Shaping a nanobody against SecB

The starting design is a 116-residue nanobody set against the strands of SecB, a protein-export chaperone from Dysosmobacter. All structures and binding effects here are computed; none are measured. Numbering is sequential along each chain, with no antibody scheme.

Target: MNMENNCILKLNHLLFDEITFNRVNFKSKNDLQVEFGFAFNKRENGEFVSSIRIIGTKKDEYNFVVRASGYFQISEAVEDSDILIQQNAIAIVFPYIRSQISLLTAQPEVDPVILPPMNIAQMVKESIENQHKTESSTTN

Starting nanobody: QVQLVESGGGLVRTGGSLRLSCAASGSNVRIAMVKWYRQAPGLQREWIATIFRNGAENYASSVEGRFTGSRENEETVYLYLNNLEPEDTAVYYCEVSILGDVEDYWGQGTQVTVSS

Predicted structure:
């Protein structure tokens, strides 16, 4: 814990917005495919929400979706483009969702899934870059 | 900003078929997952299908075997409605999850009406 006015992130709440697991058949030979999504939403009074969504699909066997949101308080205004703050917030949330995925897959006839340590900084950076390349649309 | 349009609804006789379309528009938009819902008058919205990017599919028991999803491309997913019955009459919605994002997008819905 940083005691010198540099502790700028406080996690007030962590919520799992979605936890689903669907088994569709017996164990298959298909690979597990995992897709990540990240979001950062500024709120009032120095509060913001940092979210991770992970979609896992093992075709012909199972699928899962886990979405978690961390509610943070910061002592200063946070710019939406402040990638360092976003990376730190996601790094705080990520272990919770990794643990939940391990629990979801710790069952009979499923090979357990333990997400490896991830380069959160790189993953958040890539997510932000992909979002910037998606143009706004006001109509269909 | 991502915009989402459902289409393909209409009036059909019992036993008929329709193809619904869920299309996301925007530069480089890629669909990660589509959830289909329907809402009949006076009832709560009901989940009926989920179509994943890799072709994996989940269905509600009320439509399994009659409805089939398919992915057309990175921006469009179809839902084929077969052997329609009057109780399938509803406004159909898709909720789209975009690859790399956690936000979900909804359209305005498309009406399906099944007559006797």
């Amino acid at each position: 814990m940083n005691m010198e006015n540099n502790c700028i992130l406080k996690l007030n709440h962590l919520l799992f917005d979605e936890i689903t697991f669907n088994r569709v058949n017996f164990k298959s030979k298909n690979d597990l495919q995992v897709e990540f999504g990240f979001a950062f939403n500024k709120r009032e009074n120095g509060e913001f929400v940092s979210s991770i969504r992970i979609i896992g699909t093992k075709k012909d066997e199972y699928n899962f979706v886990v979405r978690a949101s961390g509610y943070f308080q910061i002592s200063e205004a946070v710019e939406d483009s402040d990638i360092l703050i976003q990376q730190n917030a996601i790094a705080i949330v990520f272990p919770y969702i990794r643990s939940q995925i391990s629990l979801l897959t710790a069952q009979p006839e499923v090979d357990p899934v333990i997400l490896p340590p991830m380069n959160i900084a790189q993953m958040v950076k890539e997510s932000i870059e992909n979002q910037h390349k998606t143009e706004s649309s006001t109509t269909n | 900003q991502v915009q989402l349009v459902e289409s393909g609804g209409g009036l059909v006789r019992t036993g008929g078929s329709l193809r619904l379309s869920c299309a996301a528009s925007g530069s480089n938009v890629r669909i990660a997952m589509v959830k289909w819902y329907r809402q009949a008058p006076g009832l709560q919205r009901e989940w009926i299908a989920t179509i994943f990017r890799n072709g994996a599919e989940n269905y509600a028991s009320s439509v399994e075997g009659r409805f089939t999803g398919s992915r057309e491309n990175e921006e469009t997913v179809y839902l084929y409605l077969n052997n329609l019955e009057p109780e399938d009459t509803a406004v159909y919605y898709c909720e789209v999850s975009i690859l790399g994002d956690v936000e979900d997008y909804w359209g305005q819905g498309t009406q399906v009406t099944v007559s006797s």

The binder's CDR1 and CDR2 loops rest on the target around I55, T57, N63 and V65. Its CDR3 pairs backbone to backbone with target F38, gathers around target R53 and reaches a nearby helix. This design is our first lead.

1. Is predicted binding weaker or stronger with F to N at position 52? Weaker. The CDR2 phenylalanine lies against target I55, T57 and N63, and with asparagine the model cannot place the binder confidently. A small polar group is probably a poor cover for this patch.

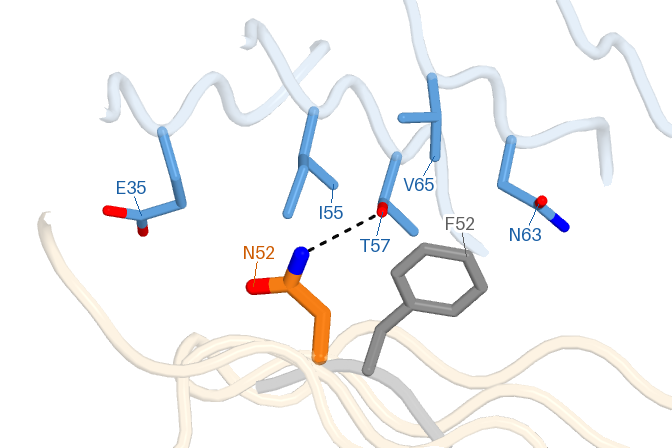
F to N at position 52 near target I55, T57 and N63, with the old side chain gray, the new one orange and target residues blue. Dashes in these pictures mark polar contacts in a single prediction; the text goes by what most predictions agree on, which may be fewer bonds.

2. Does G to L at position 26 tighten or loosen the modelled complex? Neither, to any clear degree. The CDR1 glycine has no lasting contact, while leucine reaches target S137 and T138. That polar tail may offer a greasy side chain little.

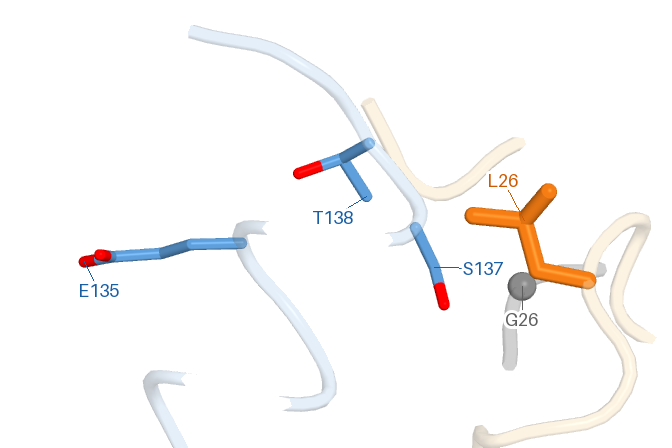
G to L at position 26, with target E135, S137 and T138.

3. Does D to L at position 101 affect predicted binding? It doesn't appear to. Both residues hydrogen-bond to target R53 through the backbone, which likely makes the charge dispensable.

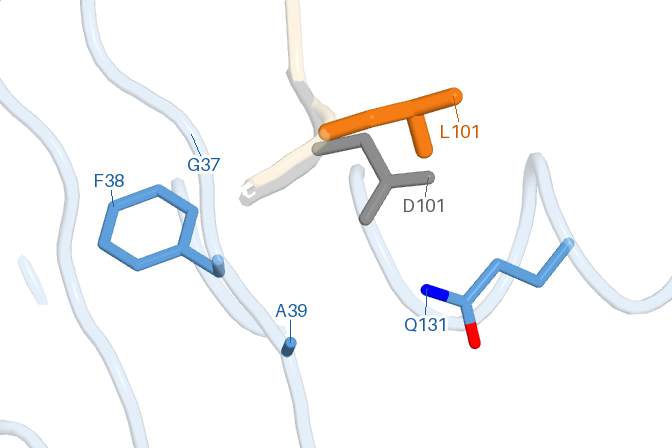
D to L at position 101, with target G37, F38, A39 and Q131.

4. Is predicted binding diminished or enhanced by E to D at position 57? Enhanced, and this becomes the current lead. Either acid only grazes target V24, though binder N54 now settles against target Q33. The contacts at 57 itself don't explain the gain.

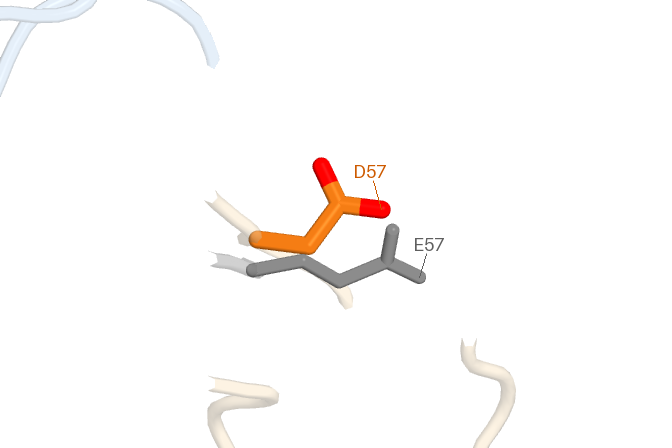
E to D at position 57, with no target residue close enough to draw.

5. Should we expect S to N at position 97 to gain or lose binding? It is predicted to lose binding, so serine stays. Serine hydrogen-bonds to target R53, whereas asparagine only leans on it. The amide may fit this spot less well than the compact hydroxyl.

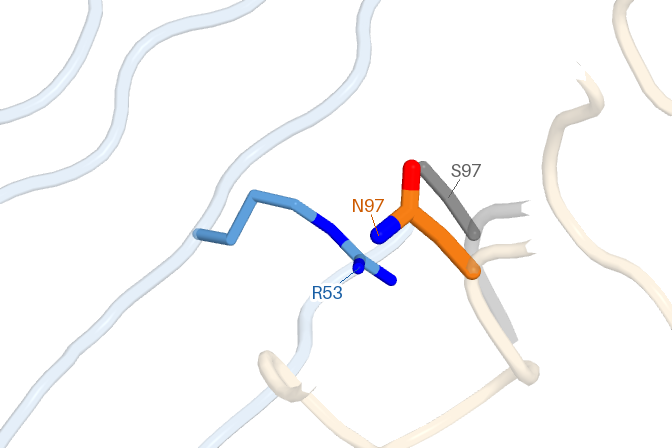
S to N at position 97, with target R53.

6. Do D to G at position 57, S to Q at 97 and D to L at 104 together help, hurt or do nothing? They hurt predicted binding badly. Glutamine keeps the hydrogen bond to target R53, but L104 gives up the salt bridge to it, and G57 has no steady partner. Backbone bonds from binder I98 to target R53 and binder G100 to target F38 also vanish. Losing an acid beside arginine is a plausible cause, though this round cannot separate the replacements.

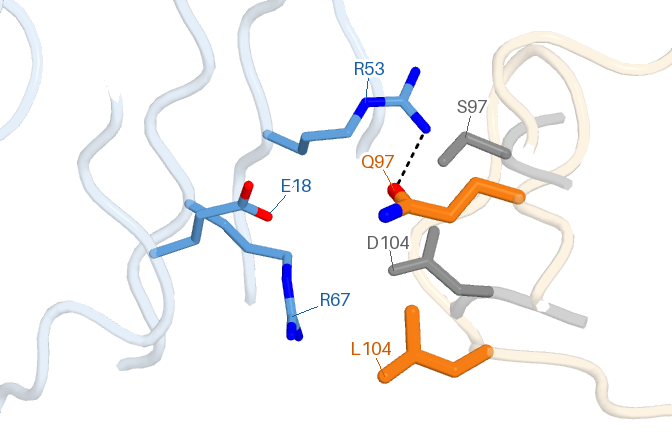
S to Q at position 97 and D to L at 104, with target E18, R53 and R67.

7. Weaker or stronger: the modelled binder with G to replace the F at position 52? Weaker. Glycine leaves target I55, T57 and N63 uncovered, and the binder shifts. New contacts form elsewhere, but binder K35 loses its salt bridge to target E18 and binder M33 leaves target V65. Bulk at 52 seems to help seat the nanobody.

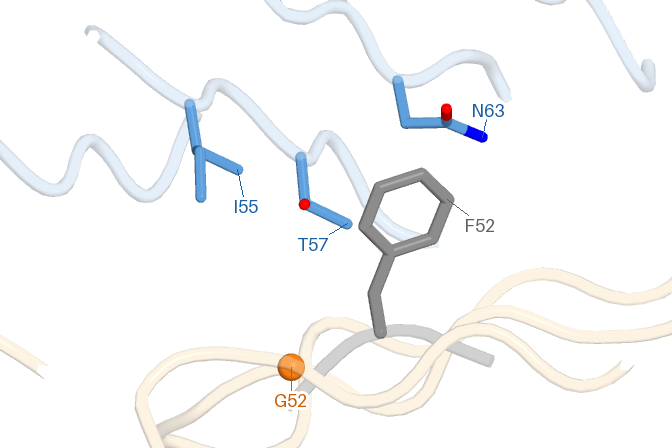
F to G at position 52, with target I55, T57 and N63.

8. In the model, does R to Y at position 53 tighten or loosen the complex? It loosens it. Both binder side chains rest on target E35, but only arginine complements its charge, which may be the difference. A backbone bond from binder V102 to target R67 also goes.

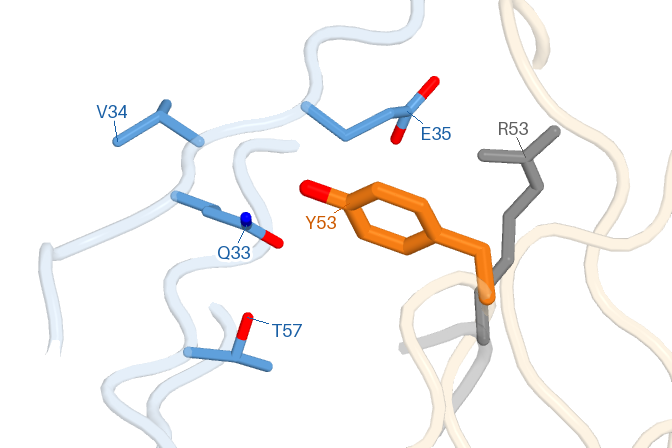
R to Y at position 53, with target Q33, E35 and T57.

9. Does V to Y at position 102 change predicted binding? It seems to: binding improves, and tyrosine is carried forward. Like valine, it sits against target F38, A39, S51, I52 and R53. It trades contact with target G37 for packing on R67, a hydrogen bond to D17 and backbone pairing with F38. A broad ring with a polar tip apparently suits this site, even though binder S97 loses its bond to target R53.

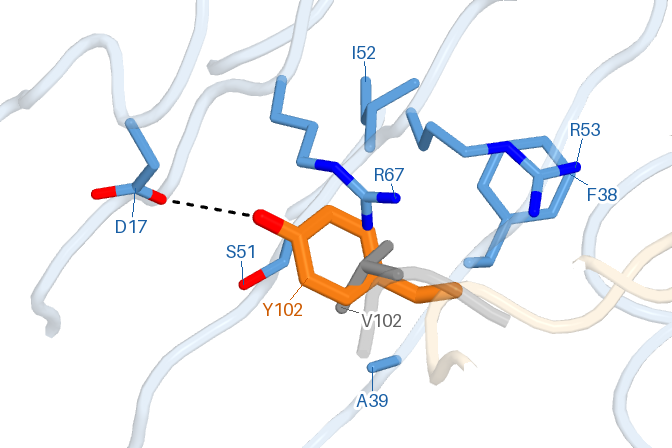
V to Y at position 102, with target D17, F38, S51, R53 and R67.

10. Do A to S at position 32, N to F at 54 and E to N at 103 diminish or enhance predicted binding? They enhance it, and all join the current lead. Binder S32 gains a hydrogen bond to target E35. F54 gives up asparagine's bond to target T57 but spreads over Q33 and E35, while position 103 stays marginal. Binder R53 now forms a salt bridge with target E35, and binder A56 meets target Y62 and N63. Closer engagement of E35 may matter, but the credit belongs to the group.

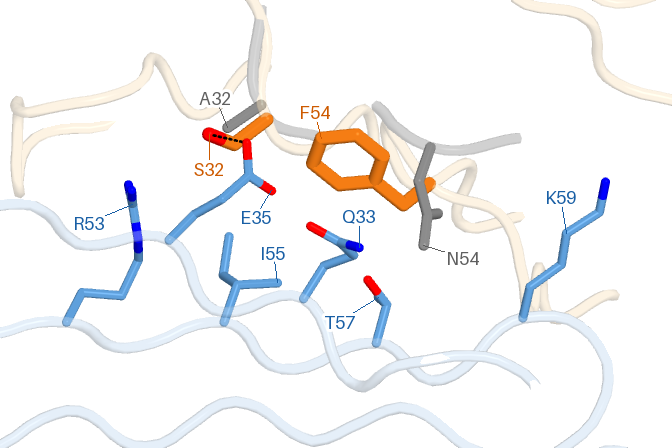
A to S at position 32 and N to F at 54, with target Q33, E35 and T57.

11. Does A to Y at position 56 gain or lose binding in the model? It loses a great deal. Alanine nestles against target Y62 and bonds to N63 through its backbone; tyrosine does neither and lies on V24 instead. Bonds from binder S32 to target E35 and binder I98 to target R53 also disappear. The ring is probably too large for alanine's niche.

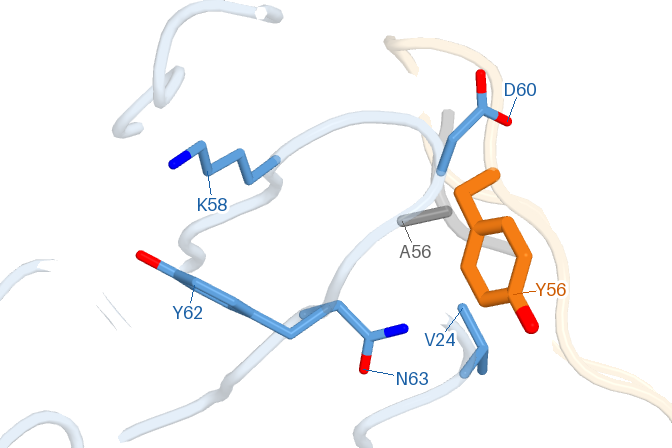
A to Y at position 56, with target V24, Y62 and N63.

12. How do F to T at position 54, L to W at 99 and D to G at 101 rate: helpful, harmful or neutral? Harmful to predicted binding. Threonine restores a bond to target T57 but no longer covers E35. Positions 99 and 101 keep their contacts, while binder Y102 loses backbone pairing with target F38. Lost coverage or a floppier CDR3 could each be responsible.

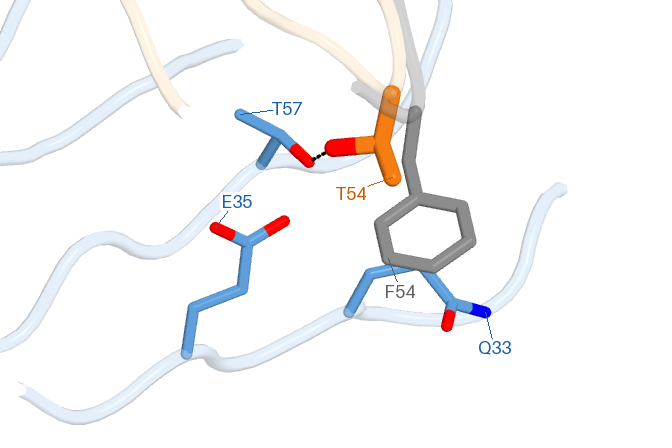
F to T at position 54, with target Q33, E35 and T57.

13. Is the binder predicted to be weaker or stronger with A to Y at position 56, I to L at 98 and G to Y at 100? Much weaker. Positions 98 and 100 keep their backbone bonds, and Y100 adds packing on target S127. Y56 again abandons target Y62 for V24, this time keeping the N63 bond. Given round 11, it is the likeliest cause.

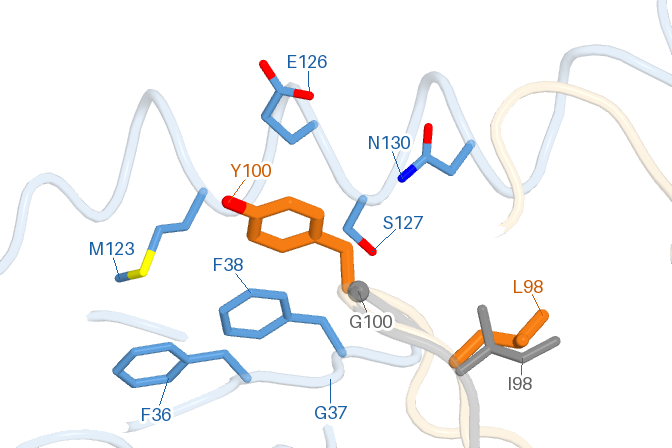
I to L at position 98 and G to Y at 100, with target F36, F38 and S127.

14. Does A to G at position 56 tighten or loosen the computed complex? It loosens it. The backbone bond to target N63 survives, but the contact with Y62 goes, and binder F54 takes over from F52 against target T57. Alanine's methyl group seems to fill a small space that glycine leaves empty.

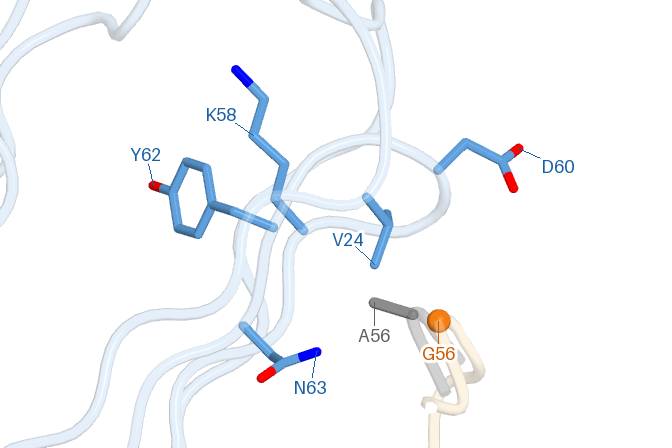
A to G at position 56, with target V24, Y62 and N63.

15. Does S to Y at position 27 affect modelled binding? Not noticeably, so serine stays. It has no steady partner, whereas tyrosine lies along target K133 and hydrogen-bonds to it. As in round 2, contact near the target's tail appears to add little.

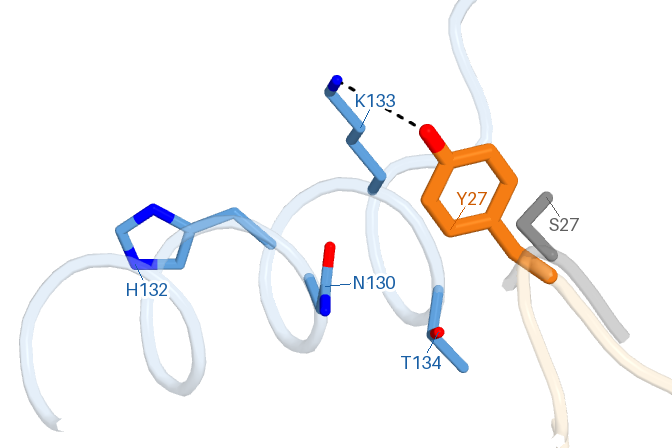
S to Y at position 27, with target N130, H132, K133 and T134.

16. Is predicted binding diminished or enhanced by G to Y at position 100 alone? It is about the same. The backbone still bonds to target F36, F38 and S127, and the ring's added contact with M123 and E126 brings no clear benefit. This position seems to work through its backbone, which further implicates Y56 in round 13.

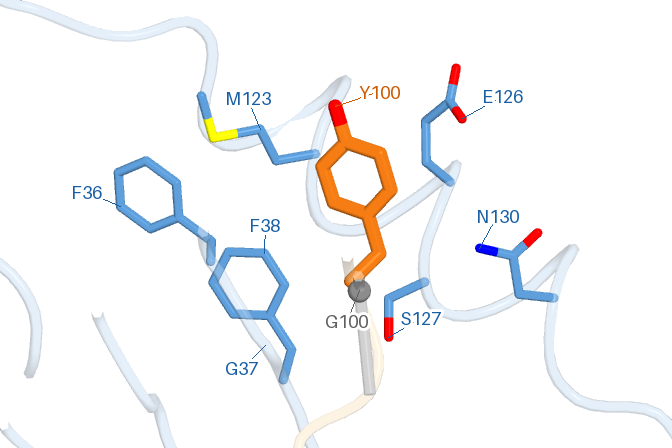
G to Y at position 100, with target F36, F38, M123, E126 and S127.

17. Should F to L at position 52 be expected to gain or lose binding? Neither; it is roughly neutral, and phenylalanine stays. Leucine retains contact with target N63 but not I55 or T57. Alongside asparagine and glycine, tried on earlier leads, this suggests that hydrophobic bulk matters more than an aromatic ring.

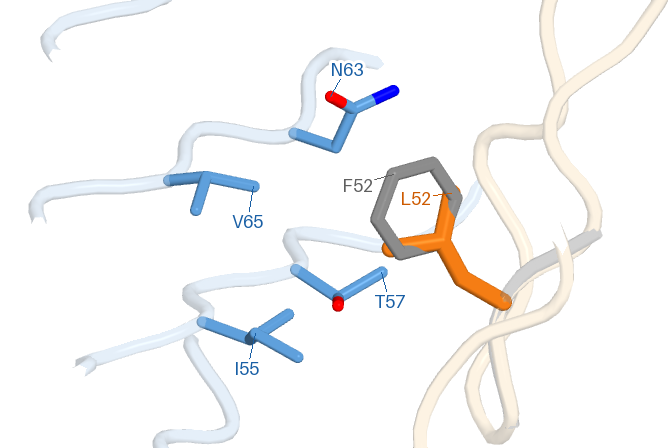
F to L at position 52, with target I55, T57, N63 and V65.

The best design is the lead from round 10, carrying S32, F54, D57, Y102 and N103. It has a confidently modelled interface and is predicted to bind far better than the start.

Final nanobody: QVQLVESGGGLVRTGGSLRLSCAASGSNVRISMVKWYRQAPGLQREWIATIFRFGADNYASSVEGRFTGSRENEETVYLYLNNLEPEDTAVYYCEVSILGDYNDYWGQGTQVTVSS

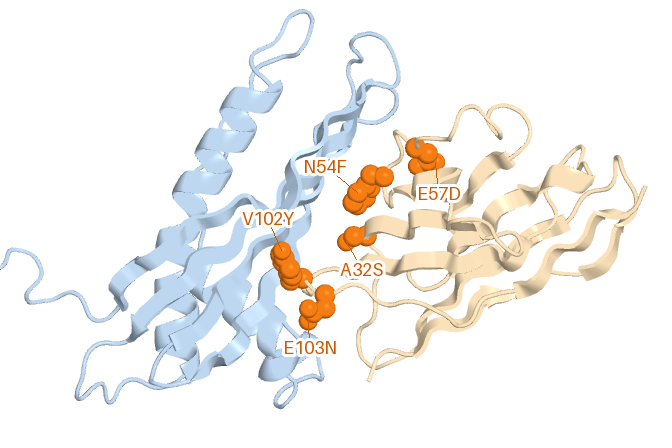
The final complex, with the target pale blue, the binder pale orange and side chains changed from the start as orange spheres.

So what does SecB want? The predictions favor a CDR3 whose backbone pairs with target F36 and F38, with tyrosine at binder position 102 spanning the strands to target D17 and R67. In CDR2 they favor a sizeable hydrophobic residue at 52, arginine at 53 facing target E35, alanine at 56 against target Y62, and aspartate over glutamate at 57.

Binder S32 and F54 also engage target E35, and binder K35 and D104 form salt bridges with target E18 and R67, respectively, though none of these is tested alone. The predictions argue against glycine or asparagine at binder position 52, tyrosine at 53, tyrosine or glycine at 56, and asparagine at 97. Extra bulk at 26, 27 or 100 adds contacts without a clear predicted gain.